Student: The target is 6,7-dimethyl-8-ribityllumazine synthase from Phocaeicola vulgatus: MATAYHNLSDYDFNSVPNAENMRFGIVVSEWNNNITGPLLEGAISTLKKHGAKDKNILVQTVPGSFELTFGSAQMIKSGKVDAVIAIGCVVRGDTPHFDYVCAGTTQGIAQLNAEGDIPVIYGLITTNTMQQAEDRAGGRLGNKGDECAITAIKMLDFKEKLQKTQIF

The starting design is an 81-residue minibinder: GADDLLERLARMSPAEQMRAFTEAADVYLEAVQRISEEEYLEMRSEFSRKLAERGVVYEDNTDEVLVFVIFFAEMIRAAEQ

Computed backbone of the complex, before any changes:
Amino acid sequence: MATAYHNLSDYDFNSVPNAENMRFGIVVSEWNNNITGPLLEGAISTLKKHGAKDKNILVQTVPGSFELTFGSAQMIKSGKVDAVIAIGCVVRGDTPHFDYVCAGTTQGIAQLNAEGDIPVIYGLITTNTMQQAEDRAGGRLGNKGDECAITAIKMLDFKEKLQKTQIF
Amino acid sequence: GADDLLERLARMSPAEQMRAFTEAADVYLEAVQRISEEEYLEMRSEFSRKLAERGVVYEDNTDEVLVFVIFFAEMIRAAEQ
Repeated sequence: MATAYHNLSDYDFNSVPNAENMRFGIVVSEWNNNITGPLLEGAISTLKKHGAKDKNILVQTVPGSFELTFGSAQMIKSGKVDAVIAIGCVVRGDTPHFDYVCAGTTQGIAQLNAEGDIPVIYGLITTNTMQQAEDRAGGRLGNKGDECAITAIKMLDFKEKLQKTQIF
Repeated sequence: GADDLLERLARMSPAEQMRAFTEAADVYLEAVQRISEEEYLEMRSEFSRKLAERGVVYEDNTDEVLVFVIFFAEMIRAAEQ
């Protein structure tokens, strides 16, 4: 569904809750680090813009996008974070590797979220070309990492408010 | 069949779509290890042809893959009957 603008870094600053007391785990894929590096930078900088403290942002690297599920699960089990941001990049090649990495990673993260413990934010970039990935990692379409950070804060706020809502 | 898939997905809620994908992904991940690359590419080609016939274009490659996985699983299930 096309709209006039799809910039990943374009958001209403005042609509984002204060993240001062929130704890974040970021699991980042080493594969395609020319993409995942800028995504990580975007996520961290955006979390900090909204009050997140350095001591409350844990970053761990995994080899590739398929390992994001295990890394995220380990972050959850650690008890040290309130939300996880999973960052990866897969660029399509000539083999089915692209499809099954995307499918496996998406299914794994979906399952973690369905368990309902803490939110795991989907930061996997999947594109047909490297240029398309660059466009979304700080290029002409913004930075997916910024979008992920905002989503993480909003999902934590959603969970906190739901837990405080009185029966009515 | 596969021709009905896009219509069925359009009628599903997001939760129903995700459940359809996660169930299909189990079938896909198991079957992809058993079939040849040639058989896989044939399924990919058939999926692409069906999209073209309907004028469907996905802006997000992840969405395209998720729908393909569901299509693949349906083709596998049909072949096993």

Where do they meet?

Tutor: The structures and effects on binding here are all a model's presumably reasonable guesses, not measurements. The binder's second helix lays F21, A25, D26 and Y28 along a helical stretch of the target bearing Y100, A103, T106 and Q107. From its third helix, Y40 and R44 reach target D99. Its fourth helix brings T62, E64, V65 and L66 to a patch that includes target R92, F98, T106 and T126.

Student: Call the best design at any point the parent sequence. Does the swap E59I leave binding intact?

Tutor: No, it is predicted to impair binding. E59, in a binder loop, hydrogen-bonds to the backbone of target A2. An isoleucine side chain cannot make that bond, and the mutant has no reliable placement on the target.

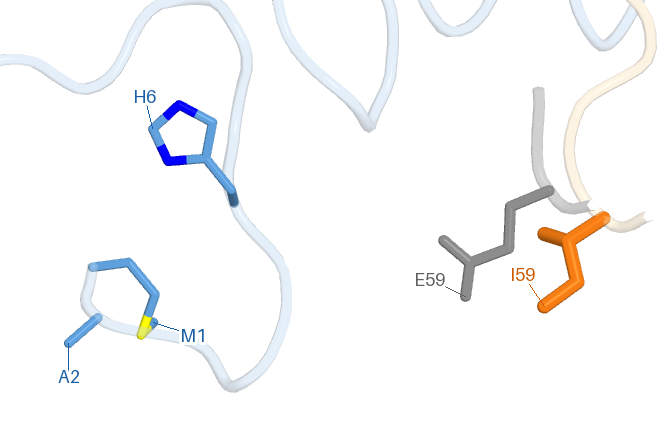
E59I near target M1, A2 and H6, with the old side chain gray, the new one orange and target residues blue. The close-ups each come from a single predicted structure, whose polar contacts are dashed; the description keeps to bonds found in a majority of the models.

Student: If we introduce E59Y, should we expect the binder to improve?

Tutor: No, expect no meaningful change. Tyrosine gives up the hydrogen bond but rests against target A2, and the binder shifts. The new packing may make up for the lost bond.

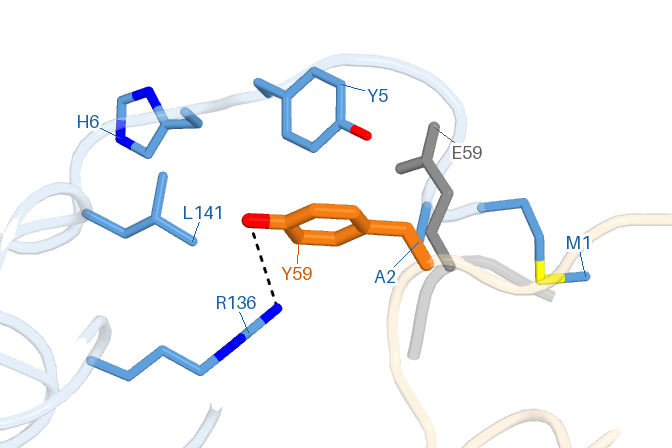
E59Y with target A2, Y5, H6, R136 and L141.

Student: Assuming the E59M mutant is built, would it beat the parent sequence at binding the target?

Tutor: Probably not; it is expected to fall short. Methionine also forfeits the bond to target A2, and no clear binding position emerges. Since tyrosine is tolerated, that loss alone seems not to decide the outcome. E59 stays.

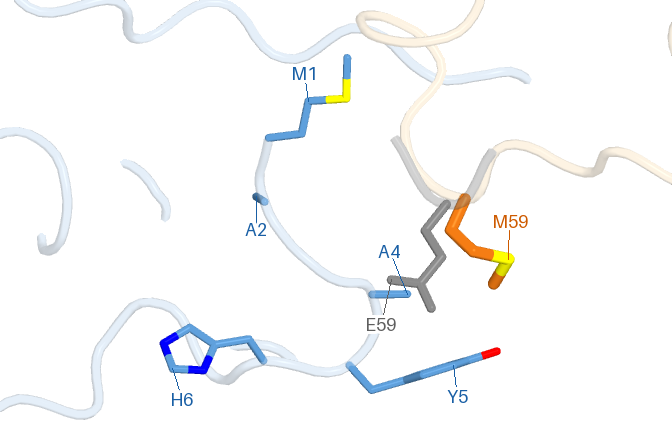
E59M with target M1, A2, A4, Y5 and H6.

Student: Does L29P, in the second helix, leave binding intact?

Tutor: No, the prediction is weaker binding. L29 only grazes target G104 and Q107, yet with proline the binder's placement becomes uncertain. Proline lacks the backbone NH needed within a helix, so it may distort the segment carrying Y28.

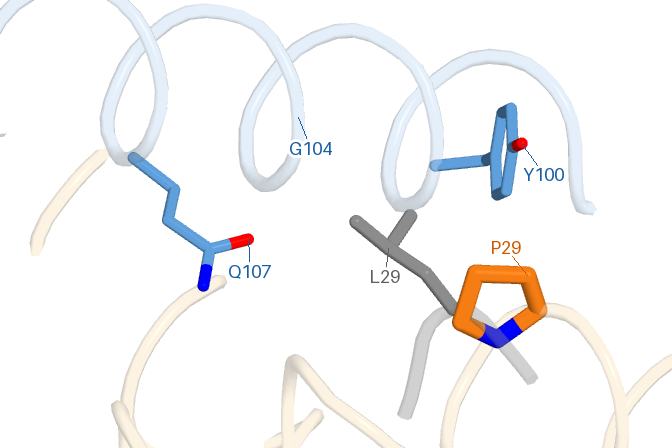
L29P with target Y100, G104 and Q107.

Student: If we introduce N61P, should we expect an improvement?

Tutor: Yes, improvement is expected. N61 just brushes target F98, T126, T127 and N128, whereas proline nestles against them as the binder shifts. This position begins the fourth helix, where proline needs no backbone NH and its rigid ring probably suits the fold. N61P joins the parent sequence.

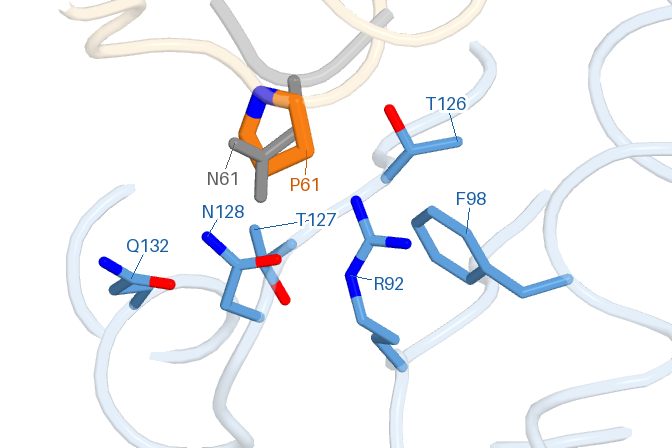
N61P with target F98, T126, T127 and N128.

Student: Assuming Y28I is built on that, would it bind better?

Tutor: Probably not; it is predicted to fall far short. Binder Y28 lies against target Y100 and A103 and now hydrogen-bonds to the Y100 backbone. The mutant finds no convincing fit, plausibly because isoleucine has neither the ring's reach nor its hydroxyl.

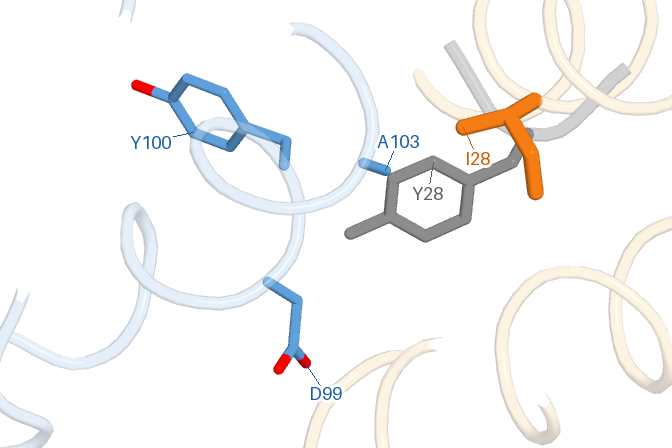
Y28I laid onto the earlier design's pose, with target D99, Y100 and A103.

Student: Does binding stay intact with L66E?

Tutor: No, modelled binding suffers. L66, on the fourth helix, presses against target T106, which glutamate hardly reaches. The likely cost is trading a nonpolar contact for a charge that prefers water.

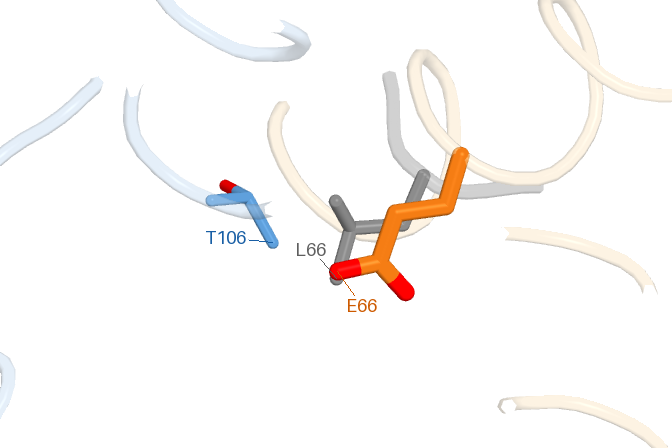
L66E with target T106.

Student: Should we expect L29H to improve the binder?

Tutor: No, expect much the same binding. In the current parent sequence, L29 sits against target Y100 and G104. Histidine meets target Q107 instead, the binder moves, and Y28 loses its hydrogen bond to the target backbone. Gains and losses appear to cancel, and leucine stays.

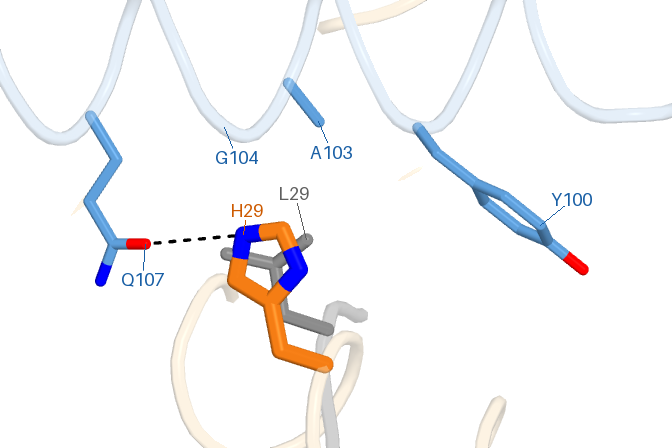
L29H with target Y100, A103, G104 and Q107.

Student: Would a mutant combining A25D, L29V and E59V beat the parent sequence?

Tutor: Probably not; its computed binding is far worse. Beforehand, A25 contacts target Q107, L29 contacts target Y100 and G104, and E59 no longer has a steady partner. Afterward, the binder cannot be placed with confidence. Aspartate may crowd the space that alanine fits, but the blame cannot be pinned on any one swap.

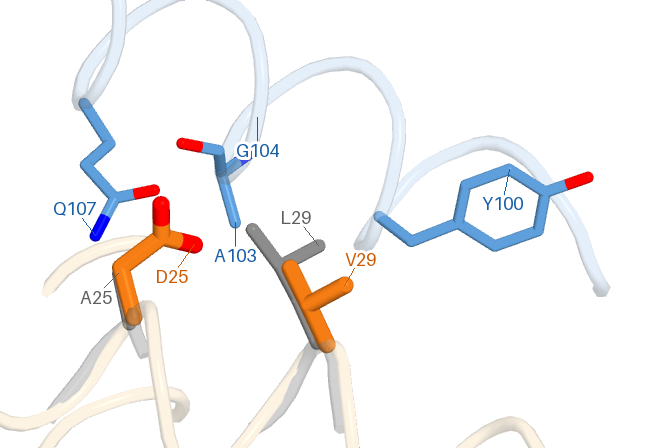
L29V and A25D laid onto the earlier design's pose, with target Y100, A103, G104 and Q107.

Student: Does T22L leave binding intact?

Tutor: Yes, and it is predicted to improve it. T22, on the second helix, has a backbone hydrogen bond to target Q107. Leucine instead lies across target Q107 and A110. That added nonpolar contact seems to outweigh both the lost bond and P61's lost packing against target T126. T22L is carried forward.

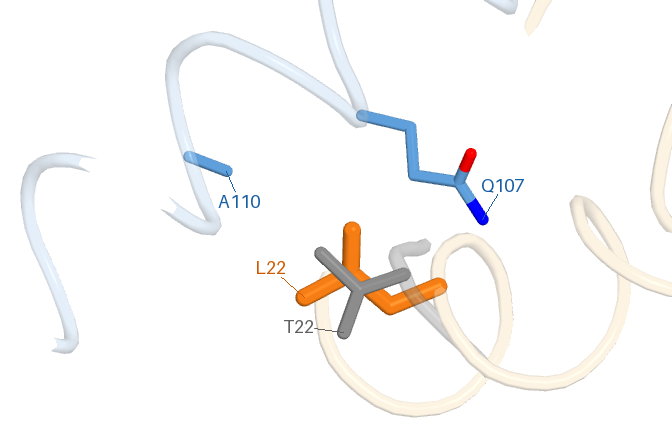
T22L with target Q107 and A110.

Student: If we introduce D26Y, one turn along that helix, should the binder improve?

Tutor: No, expect a decline. D26 hydrogen-bonds to target Q107, while tyrosine only skims target Q107 and Q111. The larger ring apparently offers too little to replace a well-placed polar contact.

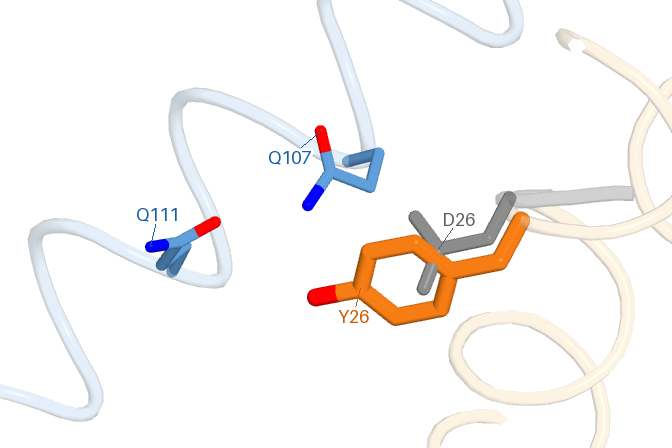
D26Y with target Q107 and Q111.

Student: Assuming A10D, T62L and A78E are built in together, would that beat the parent sequence?

Tutor: Most likely, yes, by the prediction. T62, on the fourth helix, hydrogen-bonds to target T126; leucine instead packs against target C102 and T126. Meanwhile binder D60 picks up a hydrogen bond to T126, and P61 regains its contact there. Position 10 in the first helix and position 78 in the fourth have no lasting target contact before or after. The visible changes cluster around position 62, but no mutant separates the swaps, so the gain belongs to the set. All three are kept.

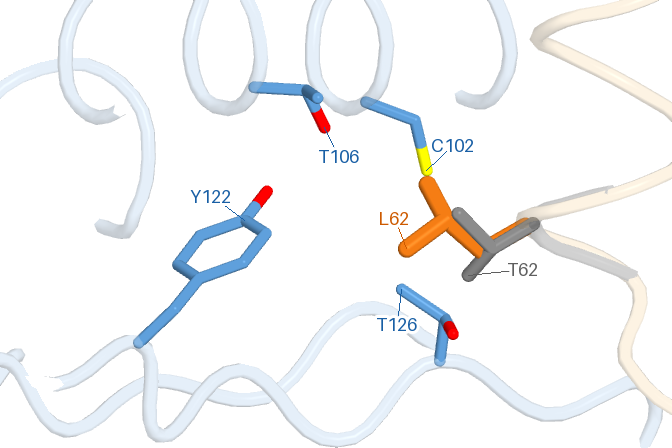
T62L with target C102, T106, Y122 and T126.

Student: Does L22D leave binding intact?

Tutor: Yes, predicted binding is essentially untouched. Leucine's packing against target Q107 and A110 gives way to backbone and side-chain hydrogen bonds with Q107. Glutamine offers both a carbon stem and a polar amide, so either approach seems to serve, whereas threonine has only the backbone bond. L22 remains.

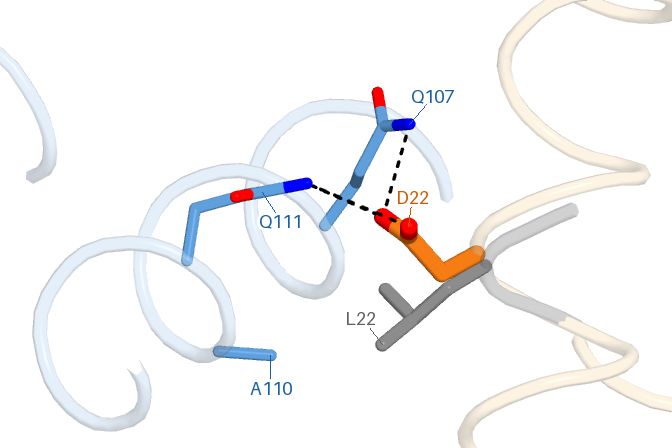
L22D with target Q107, A110 and Q111.

Student: If we introduce E64D, should we expect a better binder?

Tutor: No, expect no real difference. E64, on the fourth helix, forms a salt bridge with target R92, and aspartate preserves it despite being one carbon shorter. The parent sequence keeps glutamate.

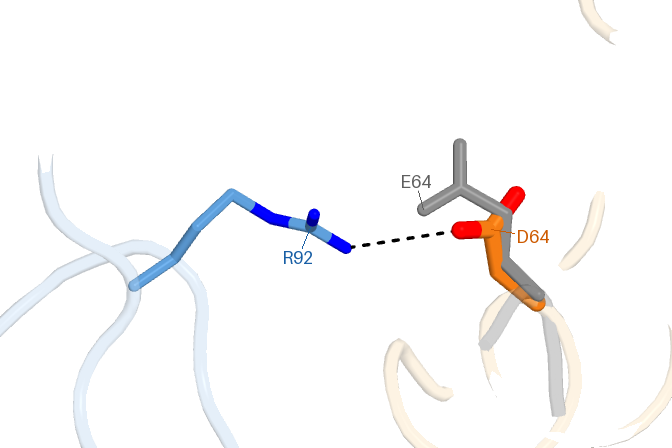
E64D with target R92.

Student: Would the neighboring swap V65K, if built, outdo the parent sequence?

Tutor: Probably not; it is expected to bind far worse. V65 is tucked against target F98, D99 and C102, and with lysine there is no dependable bound arrangement. Although D99 offers an opposite charge, the spot probably cannot house a long, charged side chain.

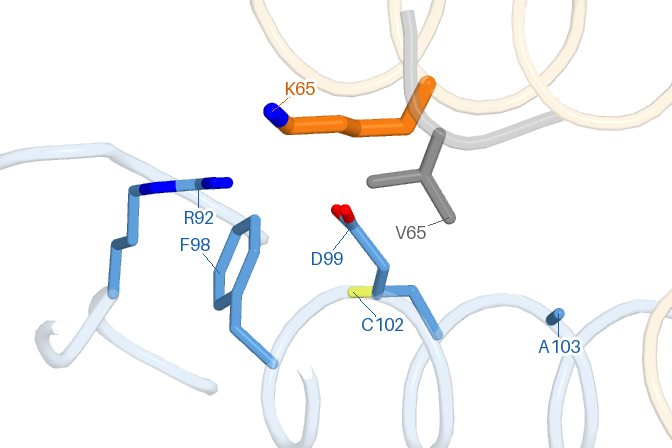
V65K with target R92, F98, D99, C102 and A103.

Student: Does E64I leave binding intact?

Tutor: No, it impairs predicted binding. The salt bridge to target R92 disappears, and isoleucine finds no steady partner in its place. Taken with E64D, this suggests that the negative charge matters more than the exact length.

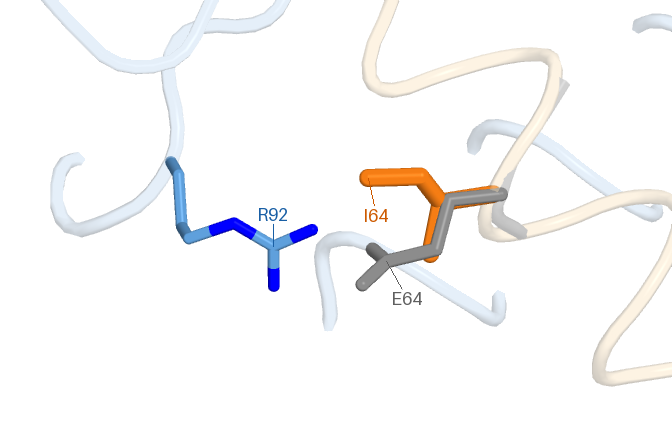
E64I with target R92.

Student: If we introduce Y28L, should we expect the binder to improve?

Tutor: No, expect a steep decline. Y28 covers target Y100 and A103, while leucine reaches only Y100. Elsewhere, binder L22, L62 and L66 lose their packing against target A110, C102 and T106, respectively. Binder E37 and F68 now meet target P96 and D99, and L22 gains a backbone hydrogen bond to target Q107, but these evidently do not compensate. With Y28I also faring badly, the tyrosine seems to help seat the whole interface.

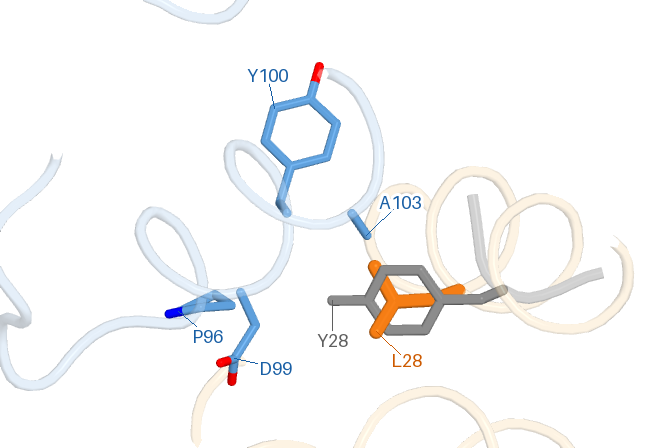
Y28L with target P96, D99, Y100 and A103.

Student: Which design is best overall?

Tutor: The one carrying A10D, T22L, N61P, T62L and A78E. Its interface is confidently modelled, and it is predicted to bind far better than the start: GADDLLERLDRMSPAEQMRAFLEAADVYLEAVQRISEEEYLEMRSEFSRKLAERGVVYEDPLDEVLVFVIFFAEMIREAEQ

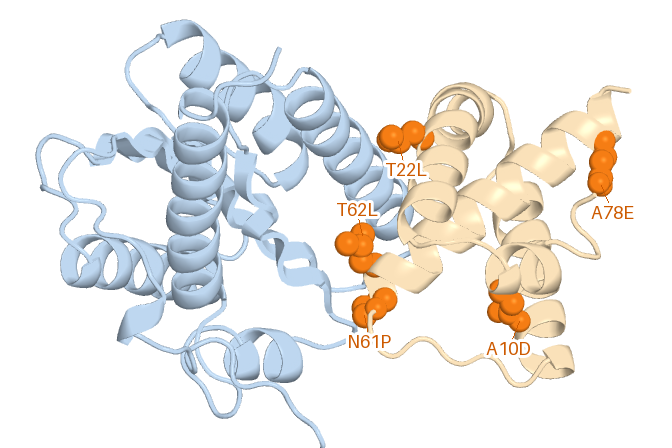
The whole final complex, target pale blue and binder pale orange, with side chains that differ from the start as orange spheres.

Student: So what does this target want from a binder?

Tutor: Along the target's helical face, the predictions favor tyrosine at binder position 28, against target Y100 and A103. Around target Q107, they favor a hydrogen-bonding aspartate at 26 and either a packing leucine or a hydrogen-bonding aspartate at 22. Binder F21 and A25 also sit there, and Y40 and R44 hold target D99, though none of these is varied alone.

On the binder's fourth helix, they favor proline at 61 against target F98 and T126 to N128, an acid at 64 for target R92, compact nonpolar valine at 65, and leucine at 66 against target T106. Leucine at 62 fits beside target C102, with support only from a combined mutant.

They argue against replacing binder Y28 with leucine or isoleucine, putting lysine at 65 or glutamate at 66, and trading the polar contacts at 26 and 64 for bulk or hydrophobicity. In the starting design, loop position 59 tolerates tyrosine but not isoleucine or methionine. Proline is favored where a helix begins, at 61, and disfavored within one, at 29.